# Fitting a nanobody to a mixed surface on RNA exonuclease 4-like

A surface that interleaves hydrophobic and charged side chains poses a double problem: a binder must cover the nonpolar groups while leaving the polar ones either hydrated or paired. The site considered here, on the bilaterian protein RNA exonuclease 4-like, is such a surface, formed mostly by helices and loops. All structures and binding effects described below are computed, and none has been measured.

Target sequence: MDCEMVGVGEQGKQSVLARVSLVNQFGNCIYDKYVKPLEPVTDYRTSVSGIRPEDIANGEDFKTVQKEVYDIVSPKNRILVGHALRNDLRVLILDHIIPKSRIRDTAIYFKKMLKGKTPSLKRLTSQLLGANIQCGEHDSVQDAKAAMMLYTMYKKKWSQRKRKLNNQLLNK

Starting nanobody: EVQLVESGGGLVQAGESLRLSCAASGSTSNIYLMGWYRQPPGKQREGVAAILWFGITSYAESVKGRFAISKANAKNTVYLQMNSLRPEDTAVYYCKVRTVSREYWGQGTQVTVSS

Folding the sequences together gives this model.
């Protein structure tokens, strides 16, 4: 899973969901929706988010997207994979709903492994996969696939940290 | 803007029950999550229970089986039924609600459980 966000409120400081993308364990996109904000957008953050006014003008209602994402990730046998997922879950209003035991966050895992600052997804993908992403605006489908590839490559070592890996049908 | 009114706190003995309520008023049409947090003496605020607008609930492990969160269908009111209270449940209990871009907190209500 990966999200793109836009700014609302004064100077665009408040982040809200604008796009959410989920891929399966094979990296195939199974969910990709733009979300229409309930407040006026004050900063589209397009240079990073890739979000433009026309993308969210036809966006889905937040209630619909939140429930659909919950229904995809809530089955007990699913593991949610992504990079820096806390912020993504917070803007989905699911950060207290999805159990930590079912989350696999590449930012947390590789921070411990690399003994340093929280690594960017761009850096991990370049150093560990030999691929370049985020060469401009972010794409949440590409970013979700990159996080899944990192997880899949390292999942055995991830299991040594008492993570459950038997059924990894969760996307992102 | 959302205003929250909490009630139901107090002093009880271990093993007794309390029911907290939190009524939301104002711009309530976009509330997606309602919940309860607590701050024990000298500790950080911690989550207790939450309910999504479509009825899914979540609980802290320390309260599962003892506490129940519910909401009134036609009201913007959330309840916390606290059964089998322990001295460790002593805290200031806060109501929280989430809209997409904002969260709102109640003023807190004291719950004290004596042995």
């Amino acid at each position: 899973m990966d999200c793109e966000m836009v700014g609302v409120g004064e100077q665009g400081k408040q982040s809200v969901l604008a796009r959410v993308s989920l891929v399966n364990q094979f990296g195939n996109c199974i969910y990709d929706k733009y979300v229409k904000p309930l407040e006026p957008v004050t900063d589209y953050r397009t240079s990073v988010s890739g979000i433009r006014p026309e993308d969210i003008a036809n966006g889905e209602d937040f209630k619909t997207v939140q429930k659909e994402v919950y229904d995809i990730v809530s089955p007990k046998n699913r593991i949610l994979v992504g990079h820096a997922l806390r912020n993504d879950l917070r803007v989905l209003i699911l950060d207290h709903i999805i159990p930590k035991s079912r989350i696999r966050d590449t930012a947390i895992y590789f921070k411990k492994m690399l003994k340093g600052k929280t690594p960017s997804l761009k850096r991990l993908t370049s150093q560990l996969l030999g691929a370049n992403i985020q060469c401009g605006e972010h794409d949440s489908v590409q970013d979700a696939k990159a996080a899944m590839m990192l997880y899949t490559m390292y999942k055995k070592k991830w299991s040594q940290r008492k993570r459950k890996l038997n059924n990894q049908l969760l996307n992102k | 803007e959302v205003q929250l009114v909490e009630s139901g706190g107090g002093l009880v003995q271990a093993g007794e029950s309390l029911r907290l309520s939190c009524a939301a008023s104002g711009s309530t049409s976009n509330i997606y999550l309602m919940g309860w947090y607590r701050q024990p003496p000298g500790k950080q605020r911690e989550g207790v229970a939450a309910i999504l607008w479509f009825g899914i609930t979540s609980y802290a492990e320390s309260v599962k089986g003892r506490f129940a969160i519910s909401k009134a269908n036609a009201k913007n009111t959330v309840y916390l039924q606290m059964n089998s209270l322990r001295p460790e449940d002593t805290a200031v209990y806060y109501c929280k609600v989430r809209t997409v871009s904002r969260e709102y907190w109640g003023q807190g209500t004291q719950v004290t459980v004596s042995s």

Residues are numbered sequentially along each chain, without an antibody numbering scheme. In the starting complex, the binder's first complementarity-determining region (CDR1) lies against target Leu38, Phe62, Lys63 and Ile93. CDR2 covers the target's helical Lys63, Gln66, Lys67 and Tyr70 and extends to His96 and Ile97, while CDR3 meets target Val16, Glu39, Phe62, Arg90 and Ile93.

A script chooses the edits, all of which are in the binder. Each variant is built from and compared with the working design, meaning the best design so far.

## 1. Ser58Glu + Arg102Phe

Ser58Glu + Arg102Phe scores below the starting design and is not kept. In CDR2, Ser58 donates a hydrogen bond or accepts one at the backbone of target His96 and rests against Ile97; glutamate retains only the Ile97 contact. In CDR3, Arg102 grazes target Gln14 and Glu39, whereas phenylalanine settles against Gln14. Binder Leu33 also gains contact with target Ile97. The lost bond or the altered charge could be responsible, and the two edits cannot be separated here.

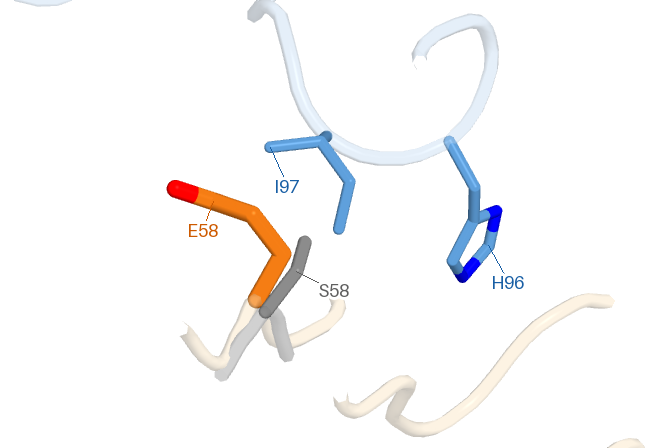
Ser58Glu beside target His96 and Ile97, with the old side chain gray, the new one orange and target residues blue. The close-ups each come from a single predicted structure, whose polar contacts are dashed; the description keeps to bonds found in a majority of the models.

## 2. Ser58Ala

Ser58Ala leaves predicted affinity about the same, so serine stays. Like glutamate, alanine keeps the contact with target Ile97 and gives up the hydrogen bond to the His96 backbone. That bond therefore seems dispensable, and the previous decline more likely arises from glutamate itself, from Phe102 or from both.

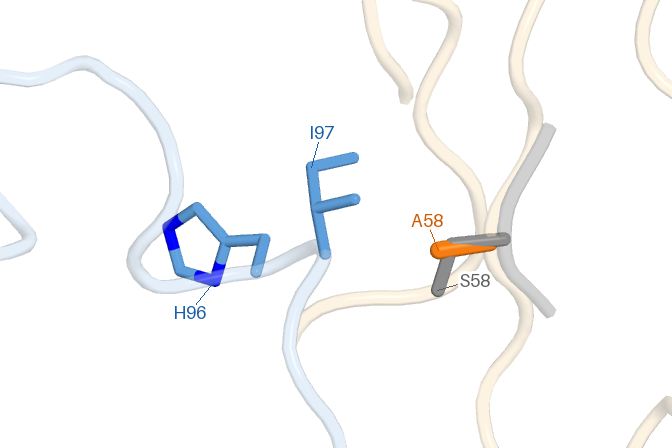
Ser58Ala with target His96 and Ile97.

## 3. Ile56Trp

Ile56Trp gives a far poorer predicted binder and is discarded. Ile56, in CDR2, lies against target Tyr70, but with tryptophan the complex cannot be modelled reliably. A plausible reading is that the space beside the tyrosine accepts an aliphatic side chain more readily than a broad, rigid indole.

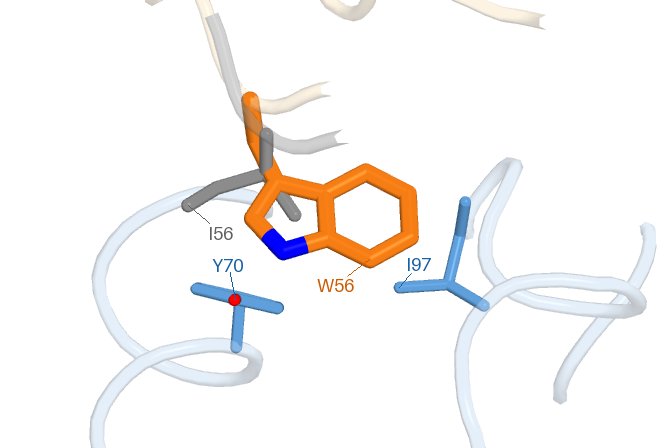
Ile56Trp with target Tyr70 and Ile97.

## 4. Arg102Lys

Arg102Lys scores level with the working design and is not adopted. Arginine only brushes target Gln14 and Glu39, and lysine only Gln14. Exchanging one flexible cation for another at the edge of the interface appears to matter little.

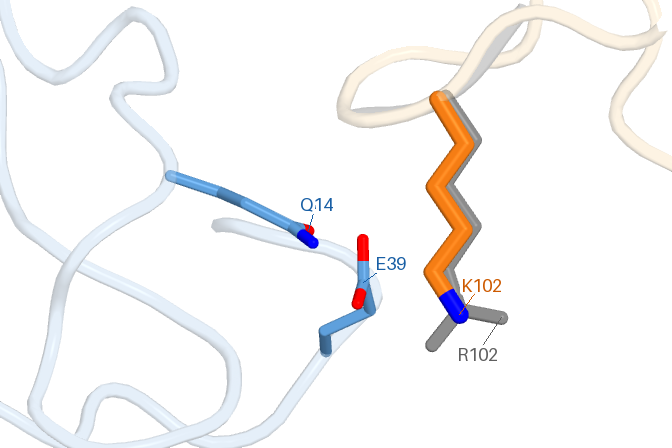
Arg102Lys near target Gln14 and Glu39.

## 5. Leu52Phe

With Leu52Phe, predicted affinity decreases sharply, and leucine is retained. This CDR2 leucine nestles against target Ile97, while the variant has no dependable placement from which to read contacts. Since both side chains are hydrophobic, the likely difficulty is the size and flat shape of the ring.

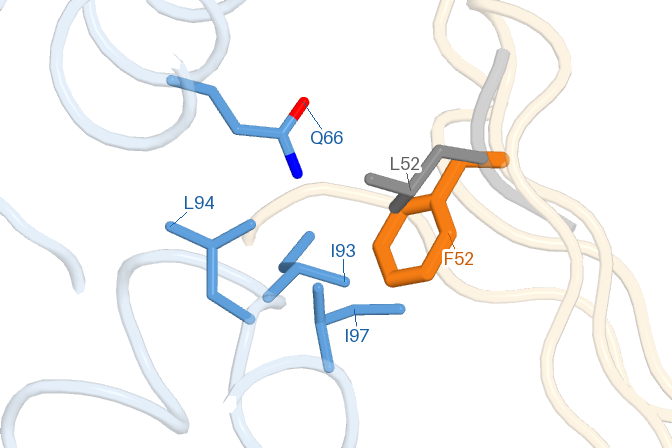
Leu52Phe among target Gln66, Ile93, Leu94 and Ile97.

## 6. Thr99Asn

Thr99Asn makes no appreciable difference to predicted affinity and is set aside. Either side chain at this CDR3 position has only marginal contact with target Ile93. The salt bridge between binder Glu103 and target Arg90 disappears, suggesting that it contributes little, as is common when water competes for an ion pair.

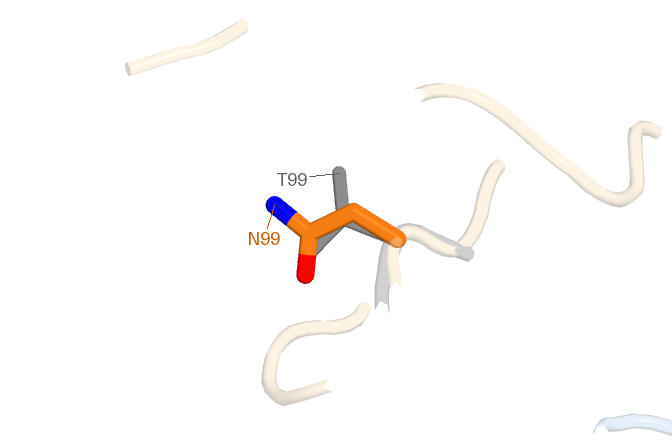
Thr99Asn, with no target residue close enough to be drawn.

## 7. Val100Ile

Val100Ile yields a comparable predicted binder, leaving the working design unchanged. Val100, in CDR3, sits against target Val16 and Phe62, and the larger isoleucine also reaches Leu38. Binder Glu103 again loses its salt bridge to target Arg90. The gain and loss may offset each other, or both may be minor.

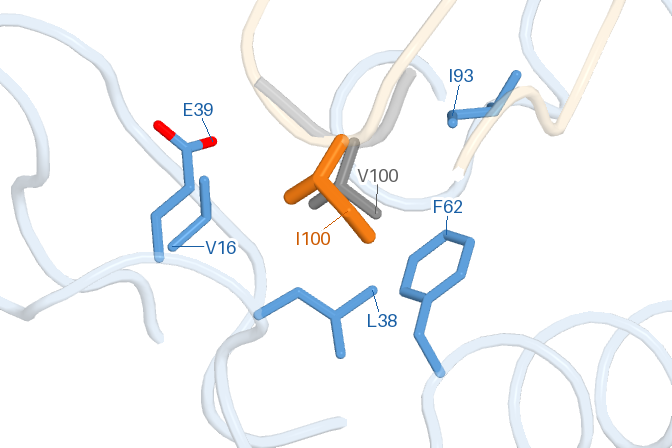
Val100Ile among target Val16, Leu38, Glu39, Phe62 and Ile93.

## 8. Asn30Gln + Arg98Gly

Asn30Gln + Arg98Gly scores far below the working design, and neither edit is kept. Asn30, in CDR1, touches target Leu38. Arg98, in CDR3, lies along target Ile93 and hydrogen-bonds to the backbone of Arg90, despite the nearby like charge. No trustworthy bound arrangement emerges for the variant. Removing the arginine side chain and loosening CDR3 is the more drastic chemical change, but a cost from Gln30 cannot be excluded.

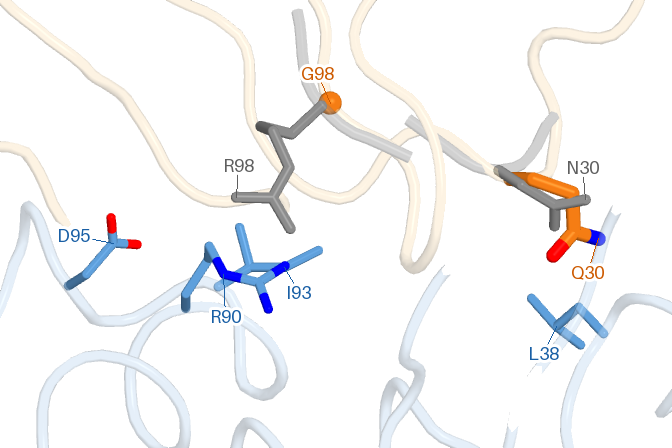
Asn30Gln + Arg98Gly with target Leu38, Arg90, Ile93 and Asp95.

## 9. Tyr32Gly

With Tyr32Gly, predicted affinity increases, and the variant becomes the working design. The CDR1 tyrosine contacts target Leu38, Phe62, Lys63 and Ile93, whereas glycine scarcely reaches Gln66 and Ile93. Meanwhile, binder Phe54 gains contact with target Gln66.

The contacts alone do not readily explain the gain. The tyrosine may crowd the interface, or glycine may permit a backbone shape that seats CDR2 better. A side chain with extensive contacts is not necessarily a favorable one.

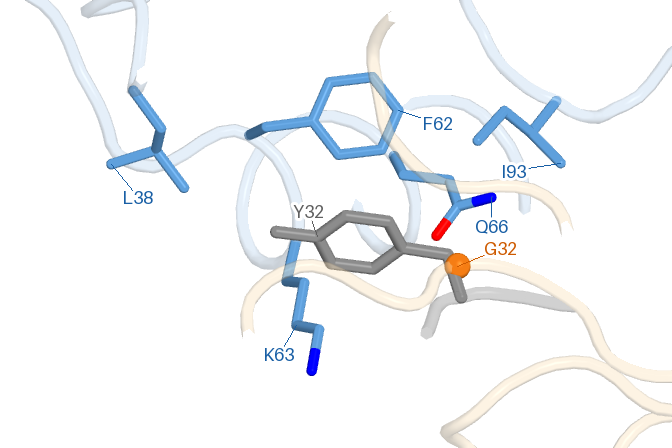
Tyr32Gly with target Leu38, Phe62, Lys63, Gln66 and Ile93.

## 10. Thr99Pro

Thr99Pro produces a poorer predicted binder and is dropped. Proline, like threonine, only skims target Ile93, and binder Val100 gains contact with target Leu38, so the contacts do not account for the decline. Because asparagine is tolerated here, proline's restricted backbone or missing amide hydrogen is a more likely cause than the loss of threonine.

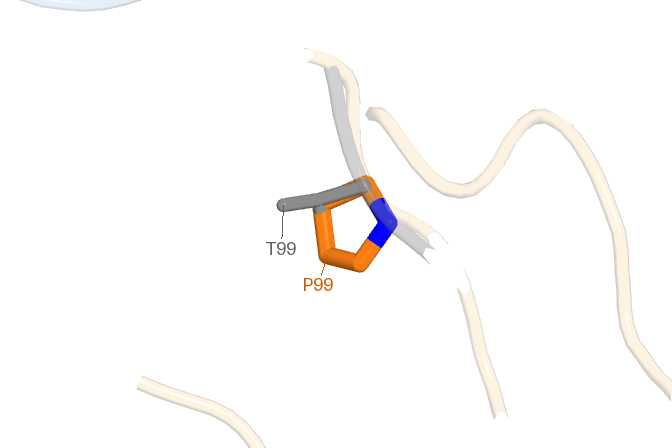
Thr99Pro, with no target residue within drawing distance.

## 11. Leu33Gly + Ile56Val

Leu33Gly + Ile56Val scores above the working design, and both edits are carried forward. In CDR1, glycine gives up most of leucine's contact with target Ile93; in CDR2, valine still rests on target Tyr70. CDR3 also responds: Val100 reaches target Leu38, and Ser101 forms a backbone hydrogen bond to target Gln14. Reduced bulk may let the binder settle more closely, although this variant cannot assign the benefit to either edit.

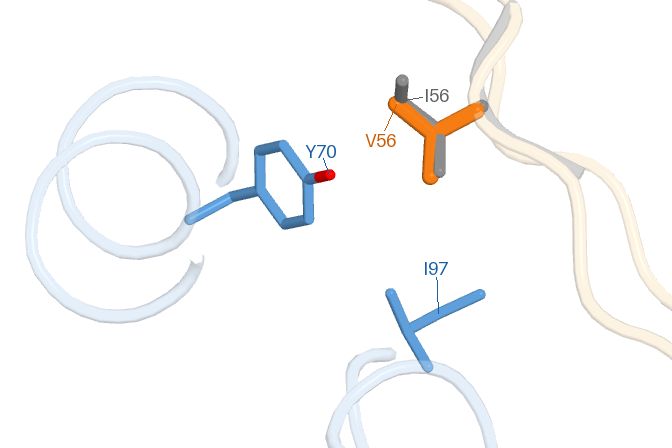
Ile56Val with target Tyr70 and Ile97.

## 12. Asn30Arg + Arg98Lys

Predicted affinity decreases with Asn30Arg + Arg98Lys, and the pair is not retained. Arg30 preserves the contact with target Leu38 and adds a hydrogen bond to its backbone. In the working design, Arg98 now forms a salt bridge with target Asp95 alongside its Ile93 contact and its bond to the Arg90 backbone. Lysine keeps all but that backbone bond, and binder Ser101 loses its bond to target Gln14.

Arginine's branched guanidinium may serve several partners in a way that lysine cannot, though Arg30 could also carry a cost.

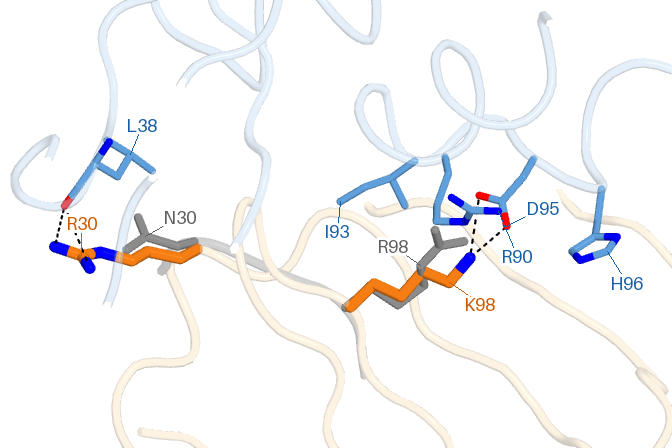
Asn30Arg + Arg98Lys with target Leu38, Arg90, Ile93, Asp95 and His96.

## 13. Arg98Phe

Arg98Phe scores below the working design, so arginine stays. The ring lies against target Ile93 and His96 but can neither pair with Asp95 nor bond to the Arg90 backbone. The bond from binder Ser101 to target Gln14 is also lost. This single edit suggests that nonpolar contact does not replace arginine's polar interactions.

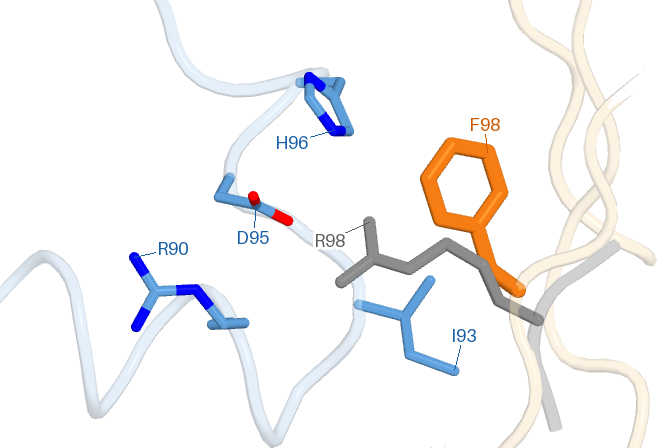
Arg98Phe with target Arg90, Ile93, Asp95 and His96.

## 14. Phe54Trp

Phe54Trp leaves predicted affinity essentially unchanged and is not taken up. Both rings at this CDR2 position cover target Gln66, Lys67 and Tyr70, and the variant adds a backbone hydrogen bond from binder Gly32 to Gln66. This helical face seems to have room for a larger aromatic group without rewarding it.

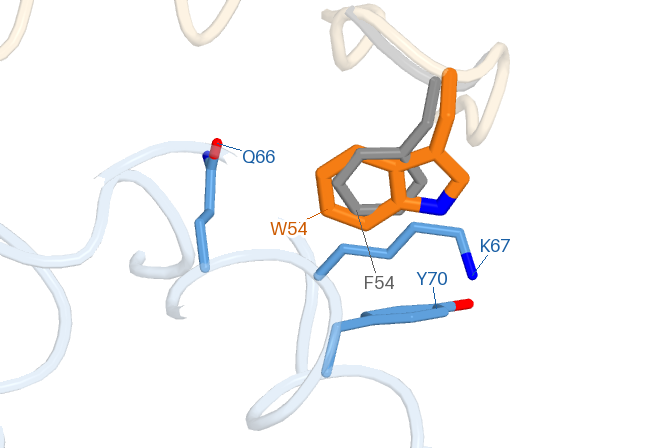
Phe54Trp with target Gln66, Lys67 and Tyr70.

## 15. Val100Pro

Val100Pro gives a better predicted binder, which becomes the working design. Valine touches target Val16, Leu38 and Phe62, while proline keeps only Leu38 and Phe62, so added contact is not the explanation. Proline may instead hold CDR3 in a shape suited to this hydrophobic patch. Its opposite effect at binder position 99 suggests that such a restraint depends on exact placement.

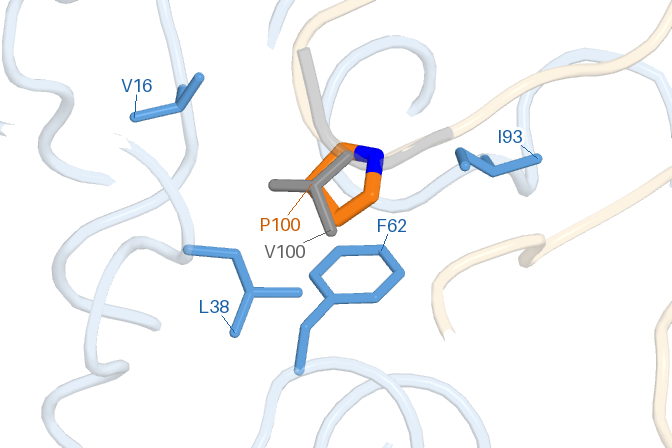
Val100Pro among target Val16, Leu38, Phe62 and Ile93.

## 16. Trp53Tyr + Val56Leu

With Trp53Tyr + Val56Leu, predicted affinity decreases greatly, and both CDR2 edits are discarded. Trp53 lies against target Lys63 and Lys67 and hydrogen-bonds to Gln66. Tyrosine contacts Lys63 and Gln66, bonds to the Lys63 backbone instead, and loses Lys67. Leu56 keeps valine's contact with target Tyr70 and adds Ile97. The indole may span the lysines' aliphatic stems better, or leucine may crowd its site; the pairing leaves this unresolved.

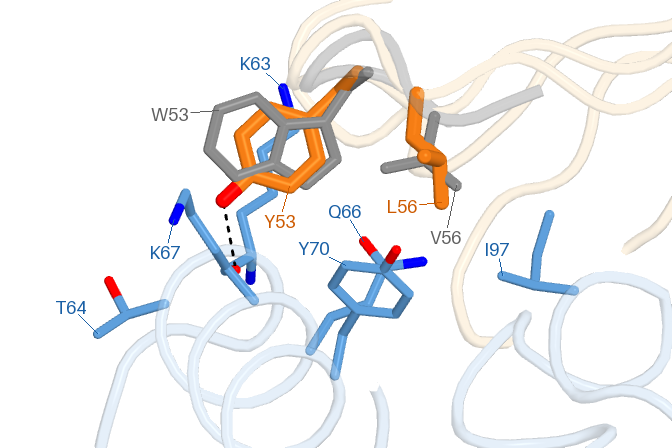
Trp53Tyr + Val56Leu with target Lys63, Gln66, Lys67, Tyr70 and Ile97.

## 17. Gly33Leu

Gly33Leu scores on a par with the working design, which keeps glycine. Restoring the original leucine restores close contact with target Ile93 without evident benefit or cost. This points to Ile56Val as the likelier source of the gain in variant 11, although the background now also contains Pro100.

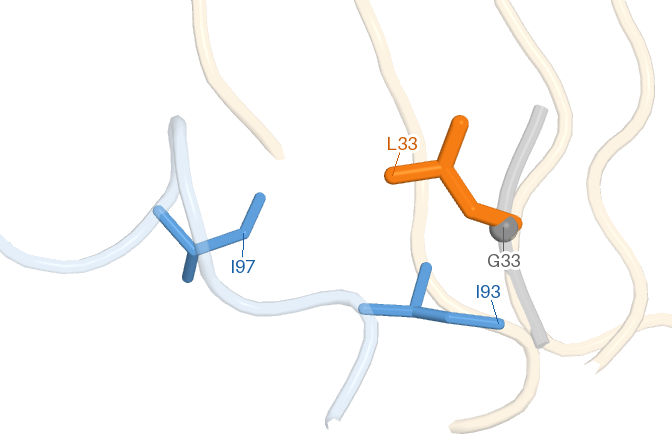
Gly33Leu with target Ile93 and Ile97.

## 18. Ile31Asn + Phe54His

Ile31Asn + Phe54His makes a much poorer predicted binder and is not kept. At CDR1 position 31, both residues have only glancing contact with target Lys63. His54 retains phenylalanine's contacts with target Lys67 and Tyr70 but loses Gln66. Given that tryptophan is tolerated, a smaller, more polar ring may cover the helix inadequately, but Asn31 could also disturb CDR1.

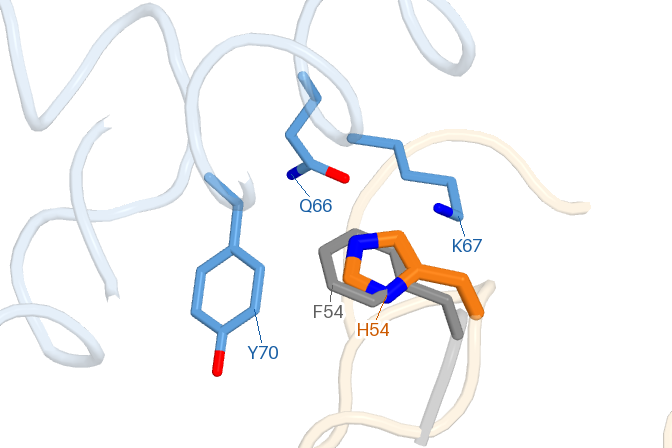
Phe54His with target Gln66, Lys67 and Tyr70.

## The resulting design

The best design overall is variant 15, which carries Tyr32Gly + Leu33Gly + Ile56Val + Val100Pro. It scores far above the starting nanobody, and its interface is predicted with confidence.

Final sequence: EVQLVESGGGLVQAGESLRLSCAASGSTSNIGGMGWYRQPPGKQREGVAAILWFGVTSYAESVKGRFAISKANAKNTVYLQMNSLRPEDTAVYYCKVRTPSREYWGQGTQVTVSS

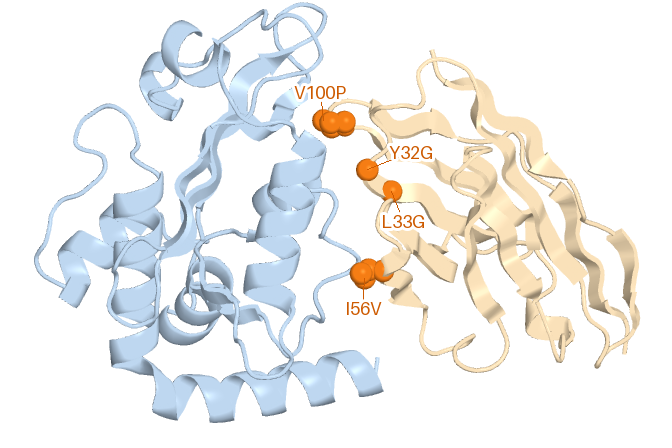
The whole final complex, with the target pale blue, the binder pale orange and side chains that differ from the start as orange spheres.

## What this target wants from a binder

The predictions favor large aromatic groups in CDR2 against the target helix, with binder Trp53 over Lys63 and Lys67 and bonded to Gln66, and phenylalanine or tryptophan at position 54 reaching Tyr70. Beside them, they favor modest aliphatic residues: Leu52 against target Ile97 and Val56 against Tyr70.

In CDR3, the preferred residues are Arg98, which engages target Asp95, Ile93 and the Arg90 backbone, and Pro100, against target Leu38 and Phe62. The modelled interface also links binder Ser101 and Arg102 to target Glu39, framework Tyr37 to target His96, and the binder's Ser29 backbone to target Lys63, though the value of these bonds is not isolated. In CDR1, glycine is favored over tyrosine at position 32, while position 33 accepts glycine or leucine.

The predictions argue against bulky rings at binder positions 52 and 56, phenylalanine at 98 and proline at 99. Less certainly, because the evidence comes from paired edits, they disfavor tyrosine at 53, histidine at 54, and glycine or lysine at 98. Overall, they favor aromatic and arginine anchors with compact neighbors over simply adding contact.